# Side-chain preferences of a minibinder against a Bacillales metal-sensitive regulator

A histidine, the only one in the target sequence, sits on a helix within the site considered here. The target is a metal-sensitive transcriptional regulator from Bacillales, or possibly one domain of it, and the binder is a 91-residue minibinder that meets it with two helices. All structures are computed, and every effect comes from comparing predicted interfaces rather than from measurement.

Target sequence: MEYNKQTKNRLKRIEGQIRGVLKMMDENQGCDKVINQLSAVCSAVNHTIGVIVTENLKVCLLDQMNDEERSEELIKEAVNYLVRSNKK

Starting binder: GKEELKKHRKRVQARHAAEMSKEQDKLQGFYDDFQAKMKKAKKKGGSKKKRKRILRDFLIKVIKQAPKMDALDAKQAAEMKEVDAAEDAAS

Predicted complex (target, then binder):
């Protein structure tokens, strides 16, 4: 799968967030603040996965859904990631 | 005070959860409708063309819904940064 610039930029932003967490740890910031930022990182990763799965669905549409069973599998995966990734 | 800021964070988090849950419910509803239509089409021996149309129509809904949920997430993240800044200023 060829990955677009937008998807890679999301990962670059996540990389920066992780570096920020390391800086917070070096500054001995409170555990609650570190955990909150790590939770934000997890959410950003989940949304990146959703973007990748959605791009895979666009490929399915361009192939005119020639494999019905495969198309349904990709759809199920995309829905699960989009709904599950935003669950509290 | 710090107590008021903690209550504000909880209120913002609750509102964010409700906002995202609403968009997730829309996607789940689209998926449930898609499953019902496909099951019915398969049971009645529906044509390959009809099943492809059901698939296409749902794929388009997912592709349109995902950017909306991404935009909402970005908006919520920006609001949470404001909450973080207010708590830091009170430290």
């Amino acid at each position: 799968m060829e990955y677009n610039k937008q998807t890679k930029n999301r990962l670059k932003r996540i990389e920066g967030q992780i570096r920020g967490v390391l800086k917070m740890m070096d500054e001995n910031q409170g555990c609650d603040k570190v955990i909150n930022q790590l939770s934000a990182v997890c959410s950003a990763v989940n949304h990146t996965i959703g973007v990748i799965v959605t791009e895979n669905l666009k490929v399915c549409l361009l192939d005119q859904m020639n494999d019905e069973e495969r198309s349904e599998e990709l759809i199920k995966e995309a829905v699960n990631y989009l709904v599950r990734s935003n669950k509290k | 005070g710090k107590e008021e800021l903690k209550k504000h964070r909880k209120r913002v988090q609750a509102r964010h959860a409700a906002e995202m849950s609403k968009e997730q419910d829309k996607l789940q509803g689209f998926y449930d409708d898609f499953q019902a239509k496909m099951k019915k089409a398969k049971k009645k021996g529906g044509s390959k063309k009809k099943r492809k149309r059901i698939l296409r129509d749902f794929l388009i809904k997912v592709i349109k819904q995902a950017p909306k949920m991404d935009a909402l997430d970005a908006k919520q993240a920006a609001e949470m940064k404001e909450v973080d800044a207010a708590e830091d200023a009170a430290s």

In the starting model, binder residues L27, Y31 and F34 on helix 1 lie against target I75, V79 and L82, while L55, L59 and V62 on helix 2 cover target L57, L61 and M65. Salt bridges join binder K42 and R51 to target E68, and binder D88 to target K33. Each step makes one binder mutation in the baseline, the best design so far. A mutation is carried forward only if it scores above that baseline.

## The acidic patch and the histidine face

Step 1, K42R, scores level with the baseline. On binder helix 1, the lysine forms salt bridges with target E68 and E72, and arginine does the same. Elsewhere, binder M69 meets target L82 and binder D73 leaves target H47. Either positive side chain appears to suit the glutamates, and K42 stays.

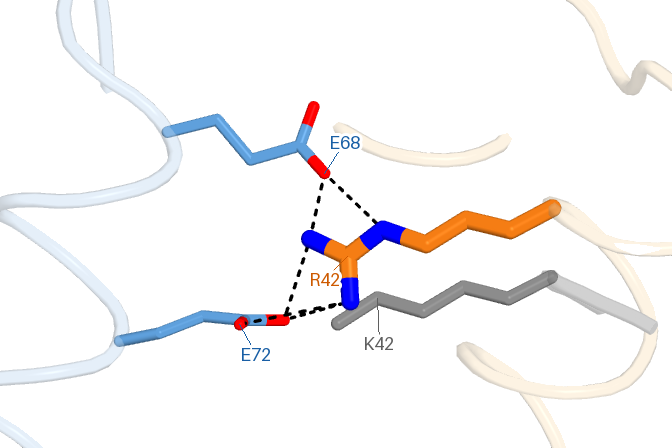
K42R beside target E68 and E72, with the old side chain in gray, the new one in orange and target residues in blue. In every panel, a dashed line is a polar contact in that particular model; the text goes by what most predictions agree on, which may be fewer bonds.

In step 2, D70L is expected to enhance affinity and enters the baseline. The aspartate on helix 2 only grazes target R10, whereas leucine rests against target H47 and G50. Glycine leaves the helix surface exposed, and a nonpolar group probably covers it at less cost than a carboxylate, which must shed bound water. Binder K52 also gains contact with target M65, and binder M69 with target L82. The improvement comes even though binder D73 gives up its hydrogen bond and packing with H47.

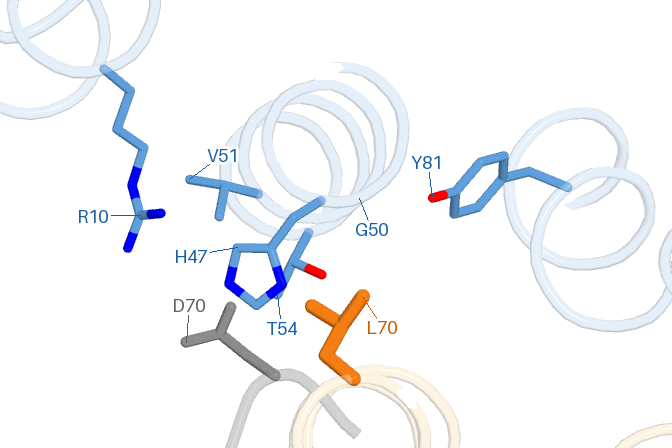
D70L among target residues including R10, H47, G50 and V51.

Step 3, K48I, leaves predicted affinity essentially unchanged and is not retained. Neither side chain at this helix 2 position keeps a steady contact with the target, so the added nonpolar surface apparently has nothing to engage.

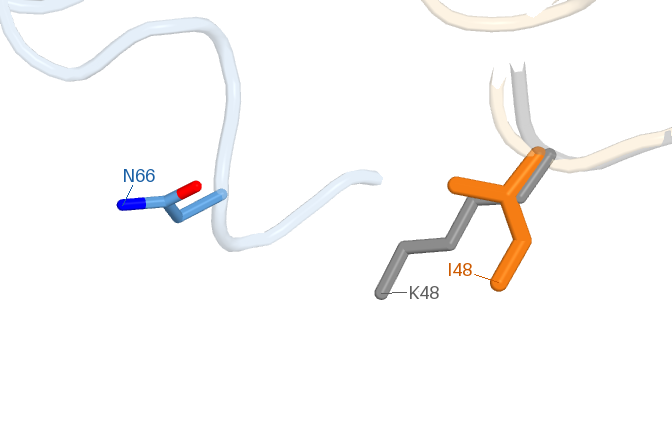
K48I with target N66.

## The central nonpolar surface and its surroundings

In step 4, L55H is predicted to destabilize the complex. The leucine on helix 2 fits against target M65, E68 and S71; histidine keeps M65 and E68 but exchanges S71 for E72. Binder I60 reaches target L61, yet binder M38 loses E68, R56 loses M65, and K52 loses its hydrogen bond to the target Q64 backbone. A flat, polar ring seems to fit less well here and to unsettle its neighbors.

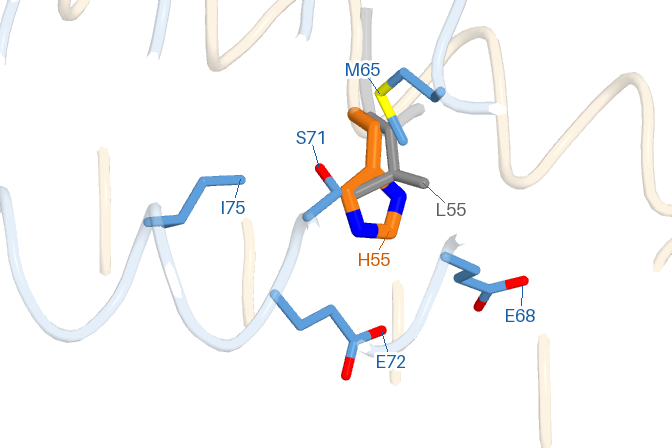
L55H with target M65, E68, S71, E72 and I75.

Step 5, L55W, scores far below the baseline. The variant cannot be placed on the target with confidence, so there are no reliable contacts to compare with those of leucine. Together with the histidine result, this suggests that the space between target M65, E68 and S71 takes a compact aliphatic group more readily than a ring. L55 remains.

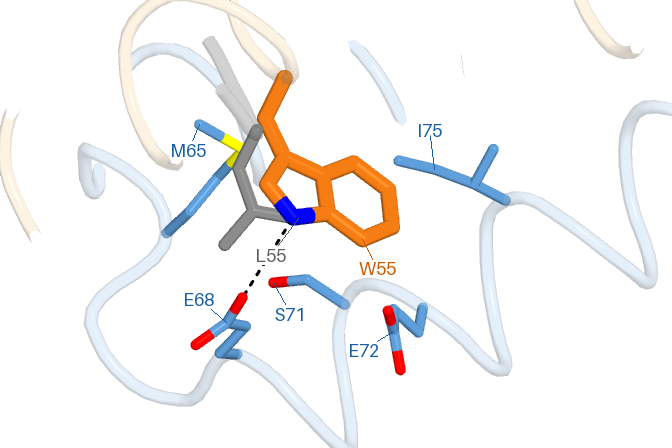
L55W with target M65, E68, S71, E72 and I75.

Q28E, in step 6, is computed to be neutral and is set aside. The glutamine on helix 1 brushes target V83, and glutamate lies more fully against it. Valine offers no partner for a charge, which may be why closer contact brings no benefit.

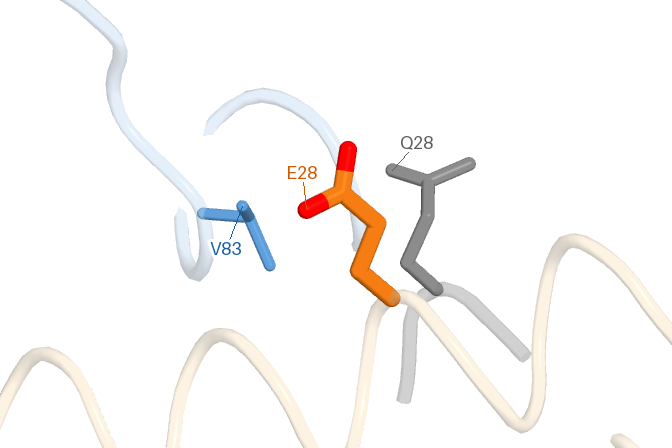
Q28E next to target V83.

Step 7, L70M, scores about the same as the baseline. Methionine covers target H47 and G50 just as leucine does. Binder M20 gains contact with target N86, while binder I63 loses target L61. The position seems to need a medium-sized nonpolar side chain without demanding one exact shape, and leucine is kept.

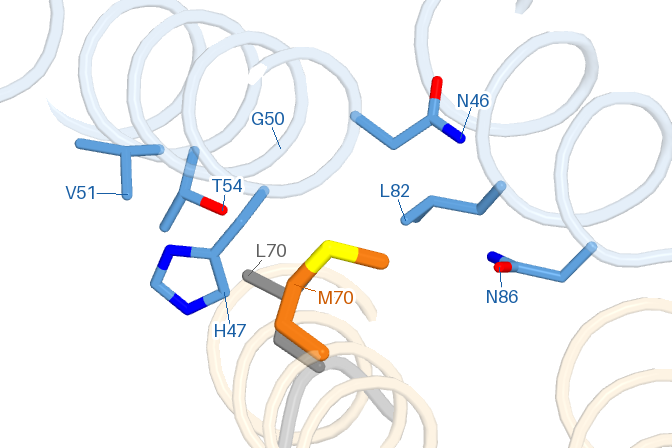
L70M among target residues including H47, G50, V51 and T54.

In step 8, L27Q is expected to reduce affinity sharply and is rejected. The leucine on helix 1 nestles against target L82 and V83, but with glutamine the model finds no trustworthy binding arrangement. The new contacts are therefore unknown. A plausible cause is the cost of burying an amide against hydrocarbon side chains that cannot hydrogen-bond to it.

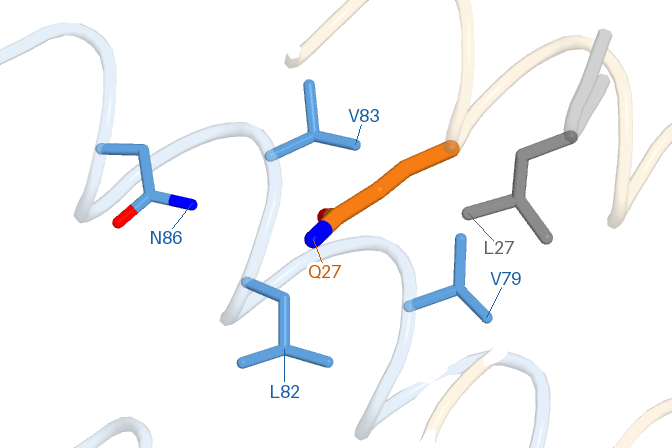
L27Q with target V79, L82, V83 and N86.

Step 9, V83I, has no appreciable computed effect. Binder position 83, on helix 2, makes no lasting target contact as either valine or isoleucine. A new contact between binder Q24 and target K87 brings no evident advantage, and the baseline stands.

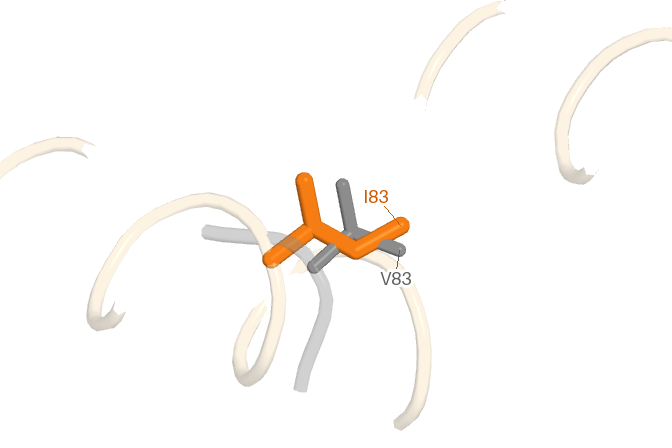
Binder mutation V83I, with no target residue near enough to draw.

## Around the target's Q64–N66 loop

In step 10, K42Y is computed to be unfavorable. Tyrosine still reaches target E68 and E72, but through hydrogen bonds in place of salt bridges. Binder M38 also loses E68, and binder L55 loses target S71. Since arginine matches lysine while tyrosine falls short, positive charge is probably what this acidic patch rewards. K42 is retained.

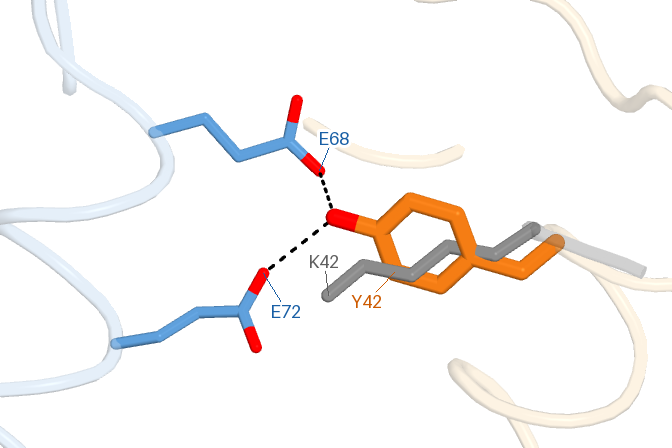
K42Y beside target E68 and E72.

Step 11, K52G, scores below the baseline and is dropped. From helix 2, the lysine lies along target M65 and hydrogen-bonds to the Q64 backbone and to N66. Glycine keeps only a glancing contact with M65. Losing this hold on the loop is the likely cause, although the low helix propensity of glycine may contribute.

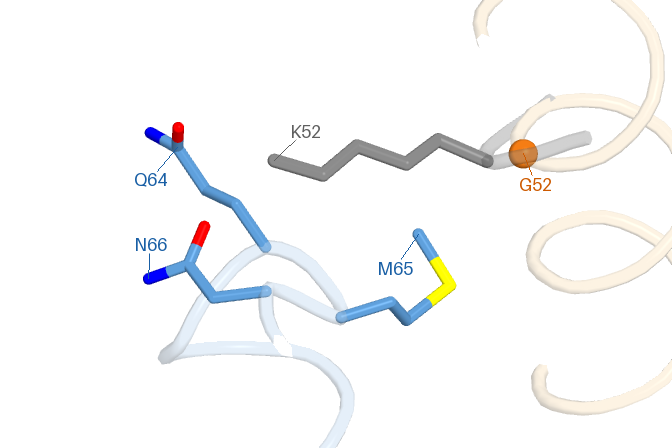
K52G with target Q64, M65 and N66.

R56L, in step 12, is predicted to destabilize the complex strongly. The arginine on helix 2 spans target L61 and M65, whereas leucine reaches only M65. Packing of binder M38 against target E68, and of binder L55 against target S71, also disappears. The long arginine side chain may supply a reach that leucine lacks, though these losses only partly explain so large a penalty. R56 stays.

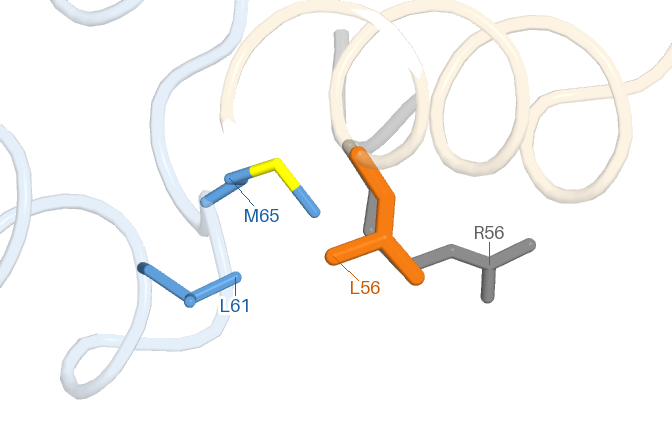
R56L next to target L61 and M65.

## Along the target from K33 to K58

Step 13, D73M, scores far above the baseline and is carried forward. The aspartate on helix 2 has no stable target contact once D70L is present, while methionine extends to target N46 and H47. Binder L70 gains a backbone hydrogen bond with H47, and binder A66 loses contact with target L82. A flexible, sulfur-containing side chain can settle against a histidine ring, and here it probably extends the nonpolar cover that L70 provides one helical turn away.

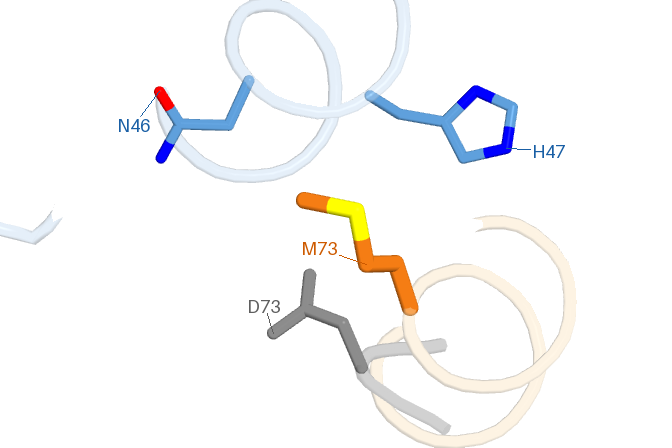
D73M beside target N46 and H47.

In step 14, D84A is expected to reduce affinity relative to the D70L+D73M baseline, so D84 is kept. Both aspartate and alanine touch target N36 from the far end of helix 2. The contacts do not explain the difference.

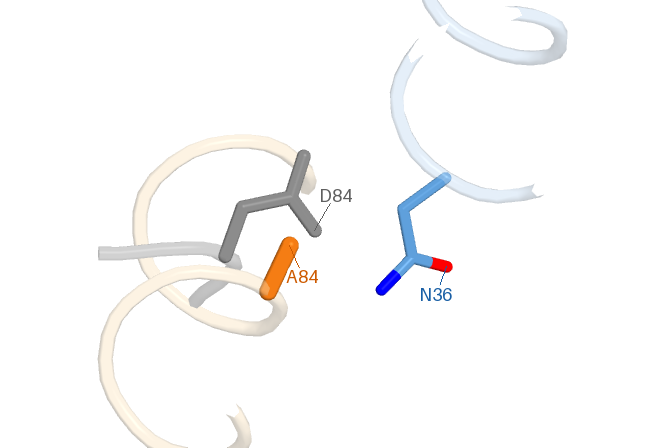
D84A with target N36.

Step 15, R9A, is computed to be unfavorable and is discarded. The arginine, early in helix 1, only skims target N36, and alanine has no persistent contact. So faint an interaction hardly accounts for the result; longer-range electrostatics or an effect on the binder's own fold is possible.

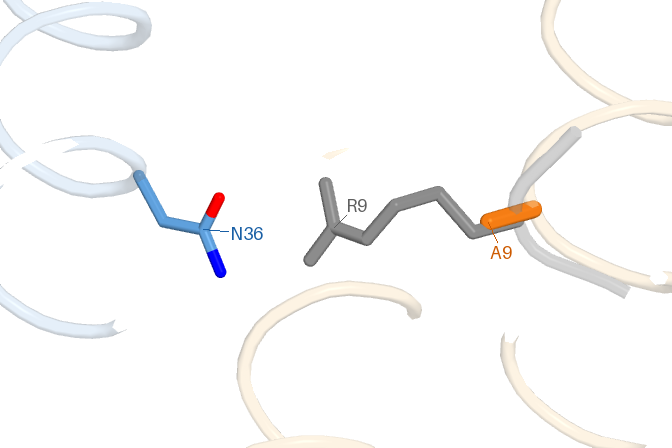
R9A with target N36.

In step 16, P67E is predicted to stabilize the complex and joins the baseline. Proline makes no steady target contact, whereas glutamate forms a salt bridge with target K58. Replacing proline also restores a backbone amide hydrogen within helix 2, which may make that helix more regular. On helix 1, Q24 gains a hydrogen bond to target S85, L27 meets target V79 and Y31 meets target K76. Binder F58 and M73 release target V79 and N46, respectively. Charge pairing and proline removal may both help, and this step cannot separate them.

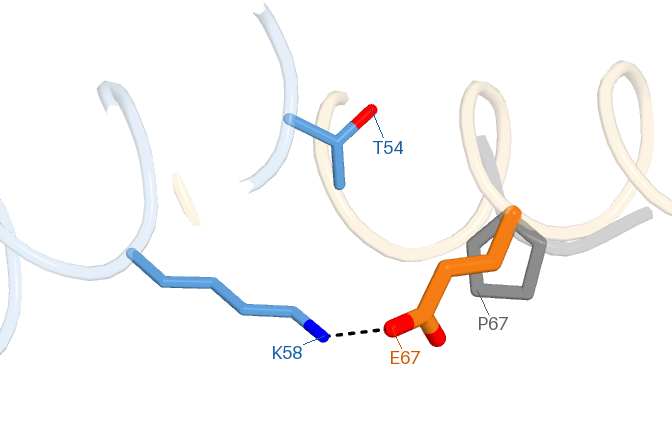
P67E near target T54 and K58.

Step 17, S91D, scores on a par with the baseline and is not adopted. The serine at the binder's C terminus makes only marginal contact with target K33, and aspartate turns this into a salt bridge. At a chain end outside the helix, mobility and competition from water probably leave such a pair with little net value.

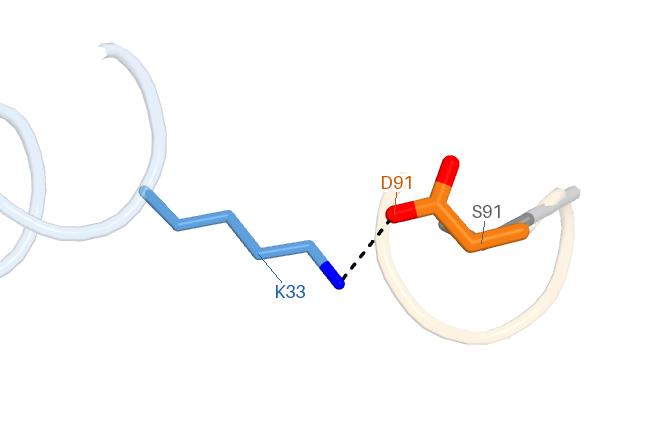
S91D beside target K33.

## The interface as a whole

The best design is D70L+D73M+P67E, which scores far above the starting binder and has a confidently predicted interface.

Final binder: GKEELKKHRKRVQARHAAEMSKEQDKLQGFYDDFQAKMKKAKKKGGSKKKRKRILRDFLIKVIKQAEKMLALMAKQAAEMKEVDAAEDAAS

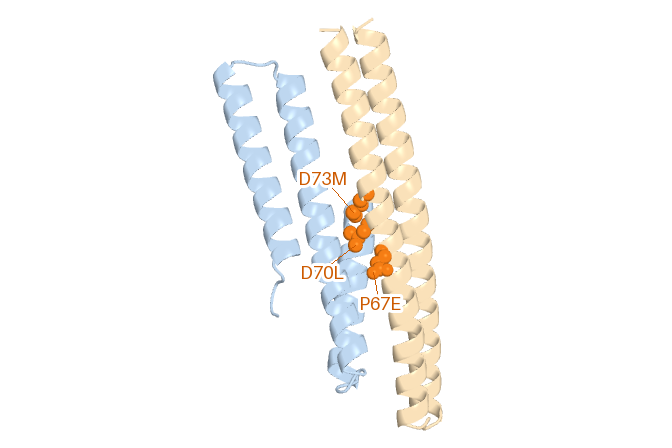
The whole final complex, with the target in pale blue, the binder in pale orange and the side chains of D70L+D73M+P67E as orange spheres.

The predictions favor a binder that lays nonpolar side chains from both helices across the target. Binder L27, Y31 and F34 cover the target surface from I75 to V83, and binder L55, L59, V62 and I63 engage the region around target L57, L61 and M65. Of these, only positions 27 and 55 are varied, and leucine is preferred at both. Around target H47 and G50, nonpolar residues are favored over aspartate: leucine or methionine at binder position 70, and methionine at 73.

At the margins, the models favor lysine or arginine at binder position 42, opposite target E68 and E72, and glutamate over proline at 67, opposite target K58. They also favor the long side chains of binder K52 and R56 beside the target loop, and they prefer binder R9 and D84 to alanine for reasons the contacts leave open.

The changes to avoid, according to these predictions, are an amide at binder position 27, a ring at 55, loss of charge at 42 and shortening at 52 or 56. Little gain in affinity is expected from nonpolar bulk that does not reach the target, as at binder positions 48 and 83, or from a salt bridge at the chain end.